Side-chain replacements in a minibinder against Spherulin-3A

The binder covers a patch of Spherulin-3A, from Physarum polycephalum, where beta strands display phenylalanine and isoleucine side chains beside basic residues. Neighbouring loops add further aromatic rings and polar groups.

Target sequence: MSVCKGVSGNPAKGEVFLYKHVNFQGDSWKVTGNVYDFRSVSGLNDVVSSVKVGPNTKAFIFKDDRFNGNFIRLEESSQVTDLTTRNLNDAISSIIVATFESA

Starting binder, 76 residues: EDLLEEMAKFKFSPGVDKSDPDALEAELEQFMEEKGFSKKKRRKVRKLVKKVKKKASSLSPEEVAAEIRAVLIAAQ

Co-folded model of the target and the binder:
Amino acid sequence: MSVCKGVSGNPAKGEVFLYKHVNFQGDSWKVTGNVYDFRSVSGLNDVVSSVKVGPNTKAFIFKDDRFNGNFIRLEESSQVTDLTTRNLNDAISSIIVATFESA
Amino acid sequence: EDLLEEMAKFKFSPGVDKSDPDALEAELEQFMEEKGFSKKKRRKVRKLVKKVKKKASSLSPEEVAAEIRAVLIAAQ
Repeated sequence: MSVCKGVSGNPAKGEVFLYKHVNFQGDSWKVTGNVYDFRSVSGLNDVVSSVKVGPNTKAFIFKDDRFNGNFIRLEESSQVTDLTTRNLNDAISSIIVATFESA
Repeated sequence: EDLLEEMAKFKFSPGVDKSDPDALEAELEQFMEEKGFSKKKRRKVRKLVKKVKKKASSLSPEEVAAEIRAVLIAAQ
């Protein structure tokens, strides 16, 4: 399963942590693969406000399902404390998660 | 970046048979040629598309198309 509810600490390679509230607070989810539609995961759609991305991991978060609409690319080991600064607060419906090897 | 946005906008032709993974792959190949993908990047994309095609029978036609688009986007 590519989504598990509940996280602790920081994400490992291939992991993206999603949080309901800003500053990594509230309900949380660990994502380890592509998710076509957040509506298929209980409680996840349109609620995410902050994100952590693991090392050697790229994430692409999209406003619409199936990787459509407005999106941003999140770099390895990055953190977004408040998605309203990116105009995606409470609007994410799909995600691509990919890993890469360091050069 | 403008190139990343162009890749995220990649869409299959309205008439393409999404139940035919070879047809989807052919459109992706044409896109890569038009955008001038490097030989190395094309090989990386092709290997990942091959994996998607192997599991295509367990996915809906729409899911297969989405996975192929995801391969292109993630290659950036």

All structures and outcomes described here are computational predictions, and none comes from an experiment.

Helix 4 of the binder lays Ala70 and Ile73 on a hydrophobic surface formed by target Phe60, Phe62, Phe67 and Ile96, while its earlier turns meet target Tyr36. Helix 1 covers target Phe71. Each mutant is made from, and compared with, the best design so far, called the parent. Residues belong to the binder unless marked as the target's.

1. The first mutant combines D2E, K18P and A74V. Ala74, in helix 4, forms a backbone hydrogen bond with target Lys58, while Asp2 and Lys18 have no lasting contact. Carrying these replacements, the modelled complex appears about as stable as the parent's, and the parent is kept. Val74 reaches target Ala98 and Glu1 forms a salt bridge with target Arg73, but the bond to target Lys58 and some helix 1 packing disappear, so gains may offset losses.

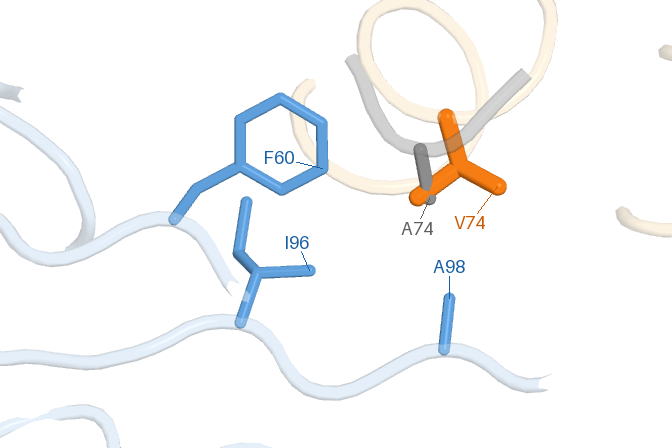
A74V is shown near target Phe60, Ile96 and Ala98, with the old side chain gray, the new one orange and target residues blue. Only one of the repeated predictions is pictured each time, with dashes for its possible hydrogen bonds; the text goes by what most predictions agree on, which may be fewer bonds.

2. R69L, A70L and I73Y all alter helix 4. Arg69 hydrogen-bonds to the backbone of target Arg66 and Phe67, Ala70 rests on target Phe67 and Ile96, and Ile73 meets target Phe60, Phe62 and Ile96. Swap these in and the binder is predicted to end up weaker, so the parent stays. The mutant cannot be placed reliably on the target. Crowding and lost hydrogen bonds are both plausible causes.

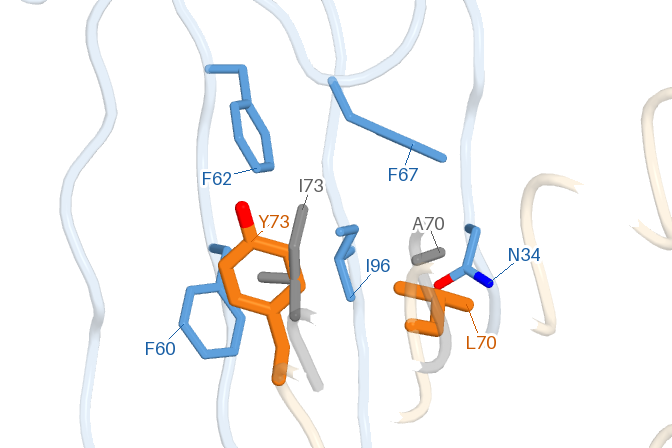
I73Y and A70L are shown with target Phe60, Phe62, Phe67 and Ile96.

3. E63Y, R69Q and I73F replace the glutamate lying against target Tyr36, the backbone-binding arginine and the central isoleucine. If they are introduced, the computed verdict is essentially no change, and the parent is retained. Phe73 sits on target Phe60 and Ile96, but Tyr63 leaves the interface and Gln69 only grazes the target loop. New salt bridges, from Glu1 to target Arg73 and Glu62 to target Arg66, may compensate.

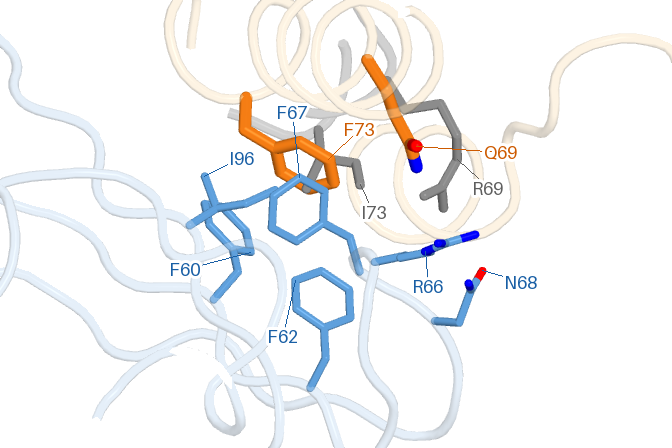
I73F and R69Q are shown with target Phe60, Phe62, Arg66, Phe67 and Ile96.

4. Among E1Q, F37M and A66N, only the last alters a contact residue: Ala66, in helix 4, touches target Tyr36 and Phe67. With these replacements, predicted affinity rises, and the mutant becomes the parent. Asn66 keeps only the tyrosine contact. Glu67 gains a hydrogen bond to target Asn34, and backbone hydrogen bonds join Glu63 to target Tyr36 and Gln76 to target Arg73. These peripheral bonds may explain the gain, though no single replacement can be credited.

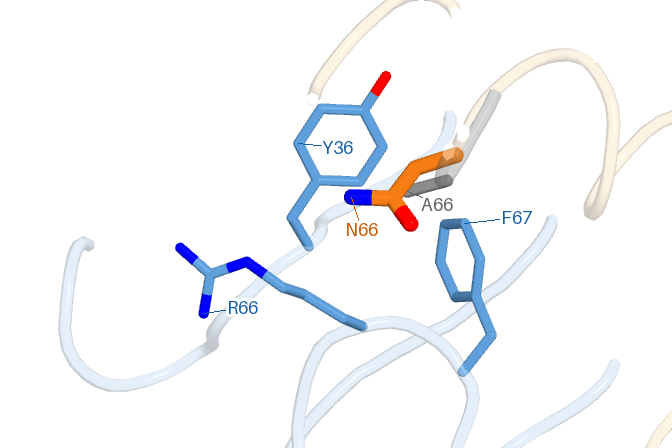
A66N is shown with target Tyr36, Arg66 and Phe67.

5. N66E, E67H and A70Y change two residues lying against target Tyr36, along with the alanine on target Phe67 and Ile96. Carrying them, the modelled complex appears far less stable than that of the parent, which is kept. No dependable binding geometry emerges. A tyrosine ring may not fit where a methyl group sat, and removing Glu67 may also cost its hydrogen bonds.

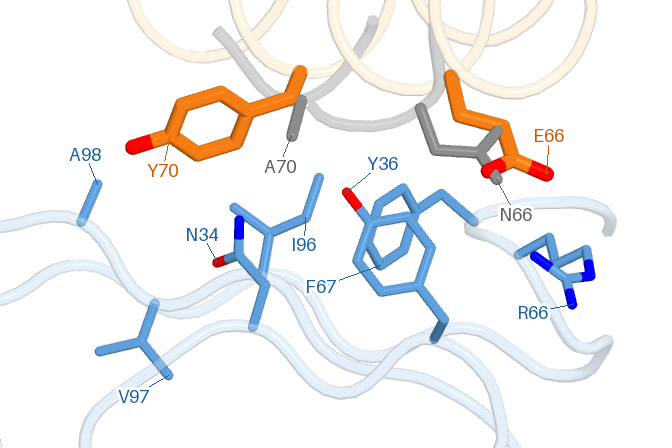
A70Y and N66E are shown with target Tyr36, Arg66, Phe67 and Ile96.

6. K40S and K47R alter helix 3 lysines without steady target contacts, while E67D shortens the helix 4 acid that hydrogen-bonds to target Asn34 and Tyr36. Swap these in and the design ends up a stronger predicted binder, becoming the parent. Asp67 retains its packing and hydrogen bond with target Tyr36 but releases target Asn34, and Asn66 now touches target Arg66. The shorter, less flexible acid may hold the tyrosine more economically, although the helix 3 changes could contribute.

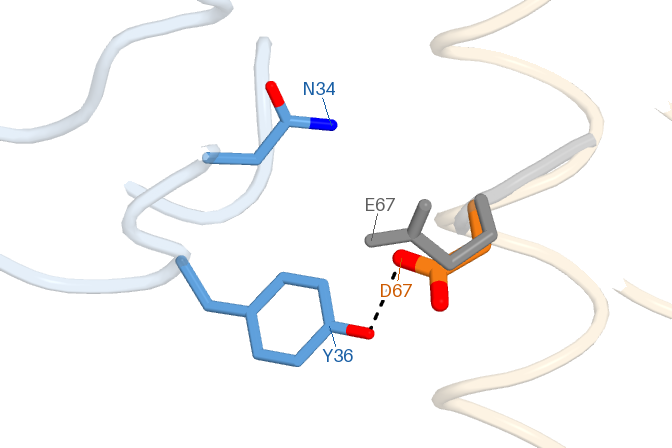
E67D is shown with target Asn34 and Tyr36.

7. L4M, K11Q and R69S affect separate parts of the interface. Leu4, in helix 1, lies against target Phe60, Phe71 and Arg73, loop residue Lys11 hydrogen-bonds to target Asn68, and Arg69 holds the adjacent target backbone. If these are introduced, the predicted verdict is severe impairment, and the parent stands. The binder's position becomes uncertain. Serine is probably too short to replace arginine's bonds, but either accompanying change could also matter.

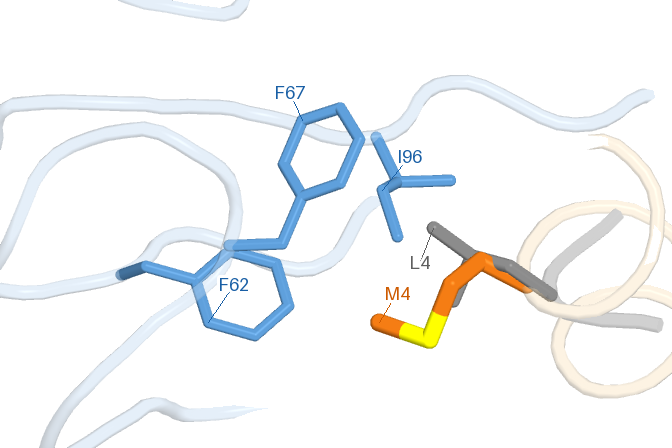
L4M is shown with target Phe62, Phe67 and Ile96, the old binder being overlaid on the new pose.

8. L48H and K50R change helix 3 residues outside the interface, and E63Q neutralizes a residue with packing and a backbone hydrogen bond to target Tyr36. With these, computed affinity stays about where it was, and the parent is unchanged. Gln63 loses the bond but still leans on the ring, suggesting that this contact needs no charge.

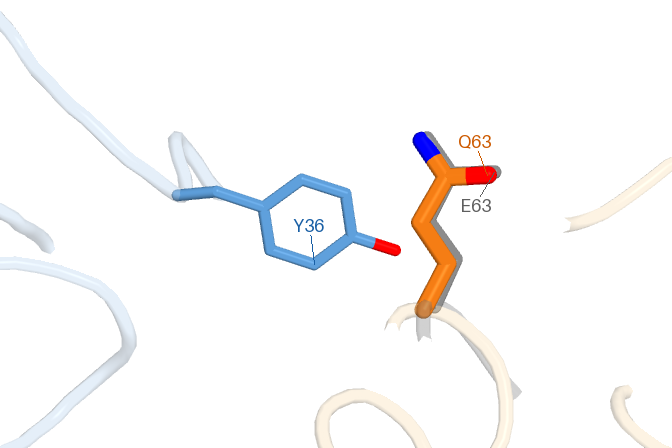
E63Q is shown with target Tyr36.

9. K11R, L28V and E63Q replace the lysine bonded to target Asn68, a non-contacting helix 2 leucine and the glutamate on target Tyr36. Carrying them, the complex is predicted to be about as stable as before, so they are not adopted. Arg11 preserves the hydrogen bond, as suits another long donor, and Gln63 keeps its packing. The backbone bond to target Lys58 passes from Ala74 to Gln76.

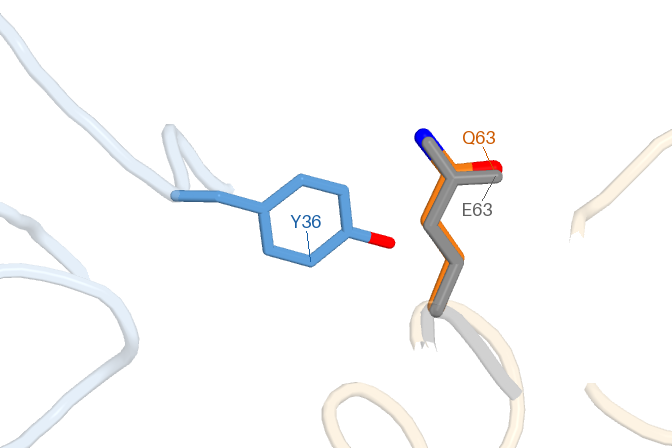
E63Q is drawn beside target Tyr36.

10. E25Q and K44E, at non-contacting sites in helices 2 and 3, accompany E63Q at target Tyr36. Swap these in and the binder is expected to end up weaker, leaving the parent in place. Gln63 keeps both interactions with the tyrosine. Leu4 loses target Arg73, Asn66 shifts from target Arg66 to target Phe67, and Asp67 bonds to target Asn34. These mixed changes do not clearly explain the decline.

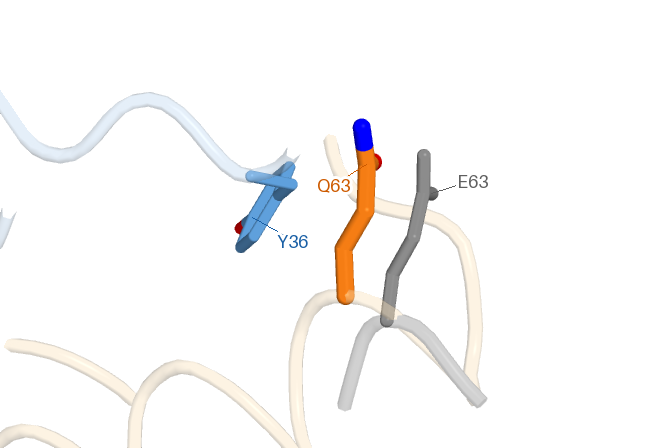
Target Tyr36 is shown next to E63Q.

11. L48H and K55R, both at helix 3 sites without lasting contacts, are combined with E63Q at target Tyr36. If they are introduced, the computed verdict is slight improvement, and this mutant becomes the parent. Gln63 rests on the tyrosine without the backbone bond. The design differs from mutant 8 only in having K55R instead of K50R, and the contacts do not account for its small advantage.

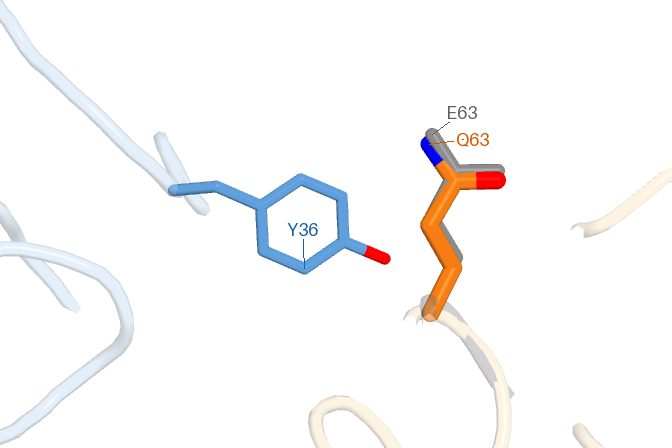
E63Q is shown alongside target Tyr36.

12. L4Y, E5M and A70V span both contacting helices. Leu4 lies on target Phe60, Phe71 and Arg73, Glu5 brushes target Phe71, and Ala70 meets target Phe67 and Ile96. With these replacements, predicted affinity falls sharply, and the parent is kept. No reliable arrangement of the complex is found. The bulkier Tyr4 or the branched Val70 may prevent the helices from seating closely.

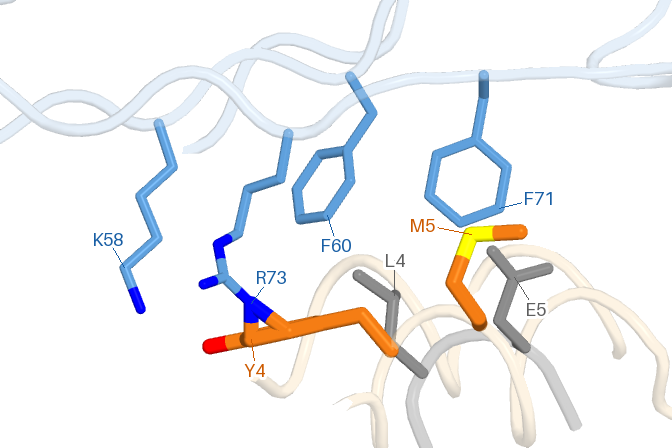
L4Y and E5M are shown with target Lys58, Phe60, Phe71 and Arg73.

13. A56Y, N66A and A74V replace a non-contacting helix 3 alanine, the asparagine on target Tyr36 and Arg66, and the alanine bonded to target Lys58. Carrying them, the modelled complex appears much less stable, and the parent remains. Ala66 touches target Tyr36 and Phe67, and Val74 adds target Ala98, but Leu4 and Gln76 both lose their hold on target Arg73. That loss may outweigh the added packing.

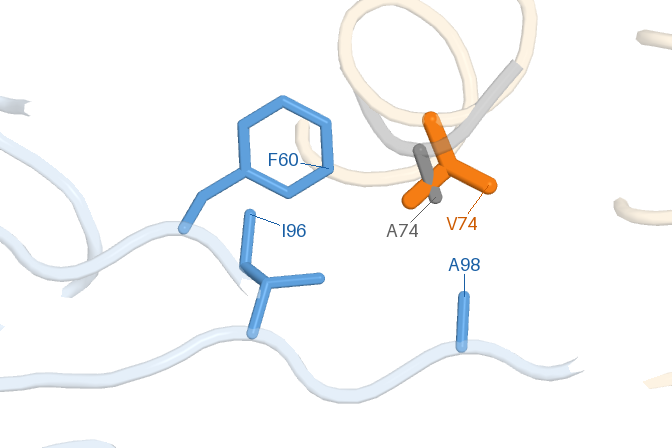
A74V is shown with target Phe60, Ile96 and Ala98.

14. Q1E and Q63E restore glutamates where glutamines graze target Arg73 and rest on target Tyr36, while A74V enlarges the residue bonded to target Lys58. Swap these in and predicted binding ends up far weaker, so the parent is retained. Val74 touches target Phe60 and Ala98, but Leu4 and Gln76 again release target Arg73. Arg69 also loses a hydrogen bond to target Asn68, and Lys44 approaches the like-charged target Lys58. Valine may disturb the Gln76 bond to target Arg73, which would fit its tolerance in mutant 1, whose parent lacks that bond. No mutant tests it alone.

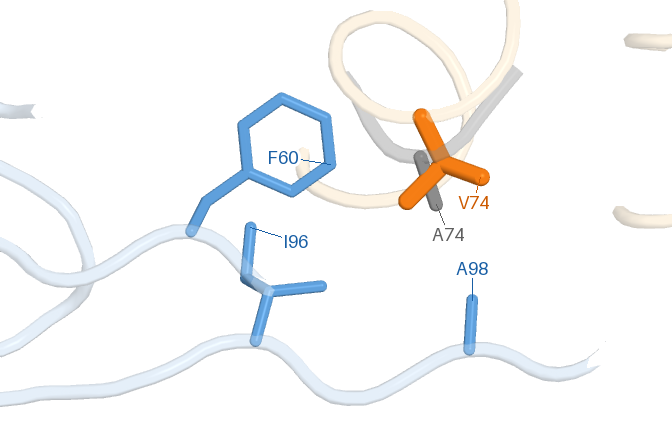
A74V is drawn beside target Phe60, Ile96 and Ala98.

The best design is mutant 11, which carries E1Q, F37M, K40S, K47R, L48H, K55R, E63Q, A66N and E67D. It is predicted to bind far better than the starting design, with moderate confidence in the modelled interface.

Final sequence: QDLLEEMAKFKFSPGVDKSDPDALEAELEQFMEEKGMSKSKRRKVRRHVKKVKKRASSLSPEQVANDIRAVLIAAQ

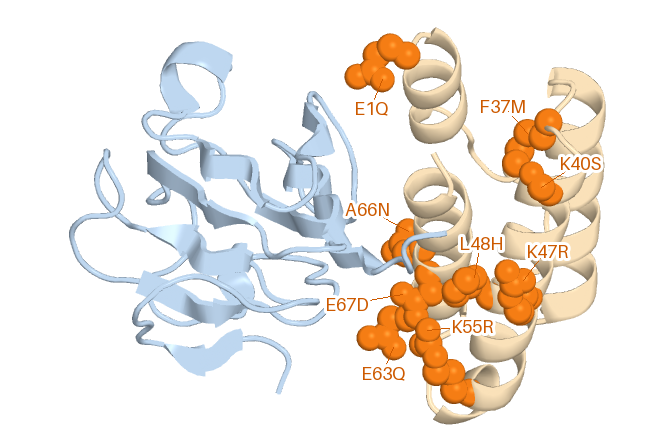
The whole final complex is shown with the target pale blue, the binder pale orange and side chains that differ from the start as orange spheres.

For this target, the predictions favor compact aliphatic side chains over the aromatic patch: Leu4 and Ala8 on target Phe71, and Ala70 and Ile73 around target Ile96 and its neighbouring phenylalanines. Phenylalanine is tolerated at binder position 73 in one combination, without benefit. Around target Tyr36 they favor polar residues, with Asn66, a short acid at 67, and either glutamine or glutamate at 63. Long hydrogen-bond donors, lysine or arginine at 11 and arginine at 69, suit the target loop from Arg66 to Asn68, although one mutant tolerates Gln69. Backbone hydrogen bonds link Ala74 and Gln76 to target Lys58 and Arg73.

The predictions disfavor combinations that enlarge Ala70, replace Leu4, or put leucine or serine at 69, and valine at 74 never accompanies a gain. Because replacements come in groups, these preferences are inferences. Together they point to a closely fitting hydrophobic centre, free of added bulk, with polar side chains adjusted around its rim.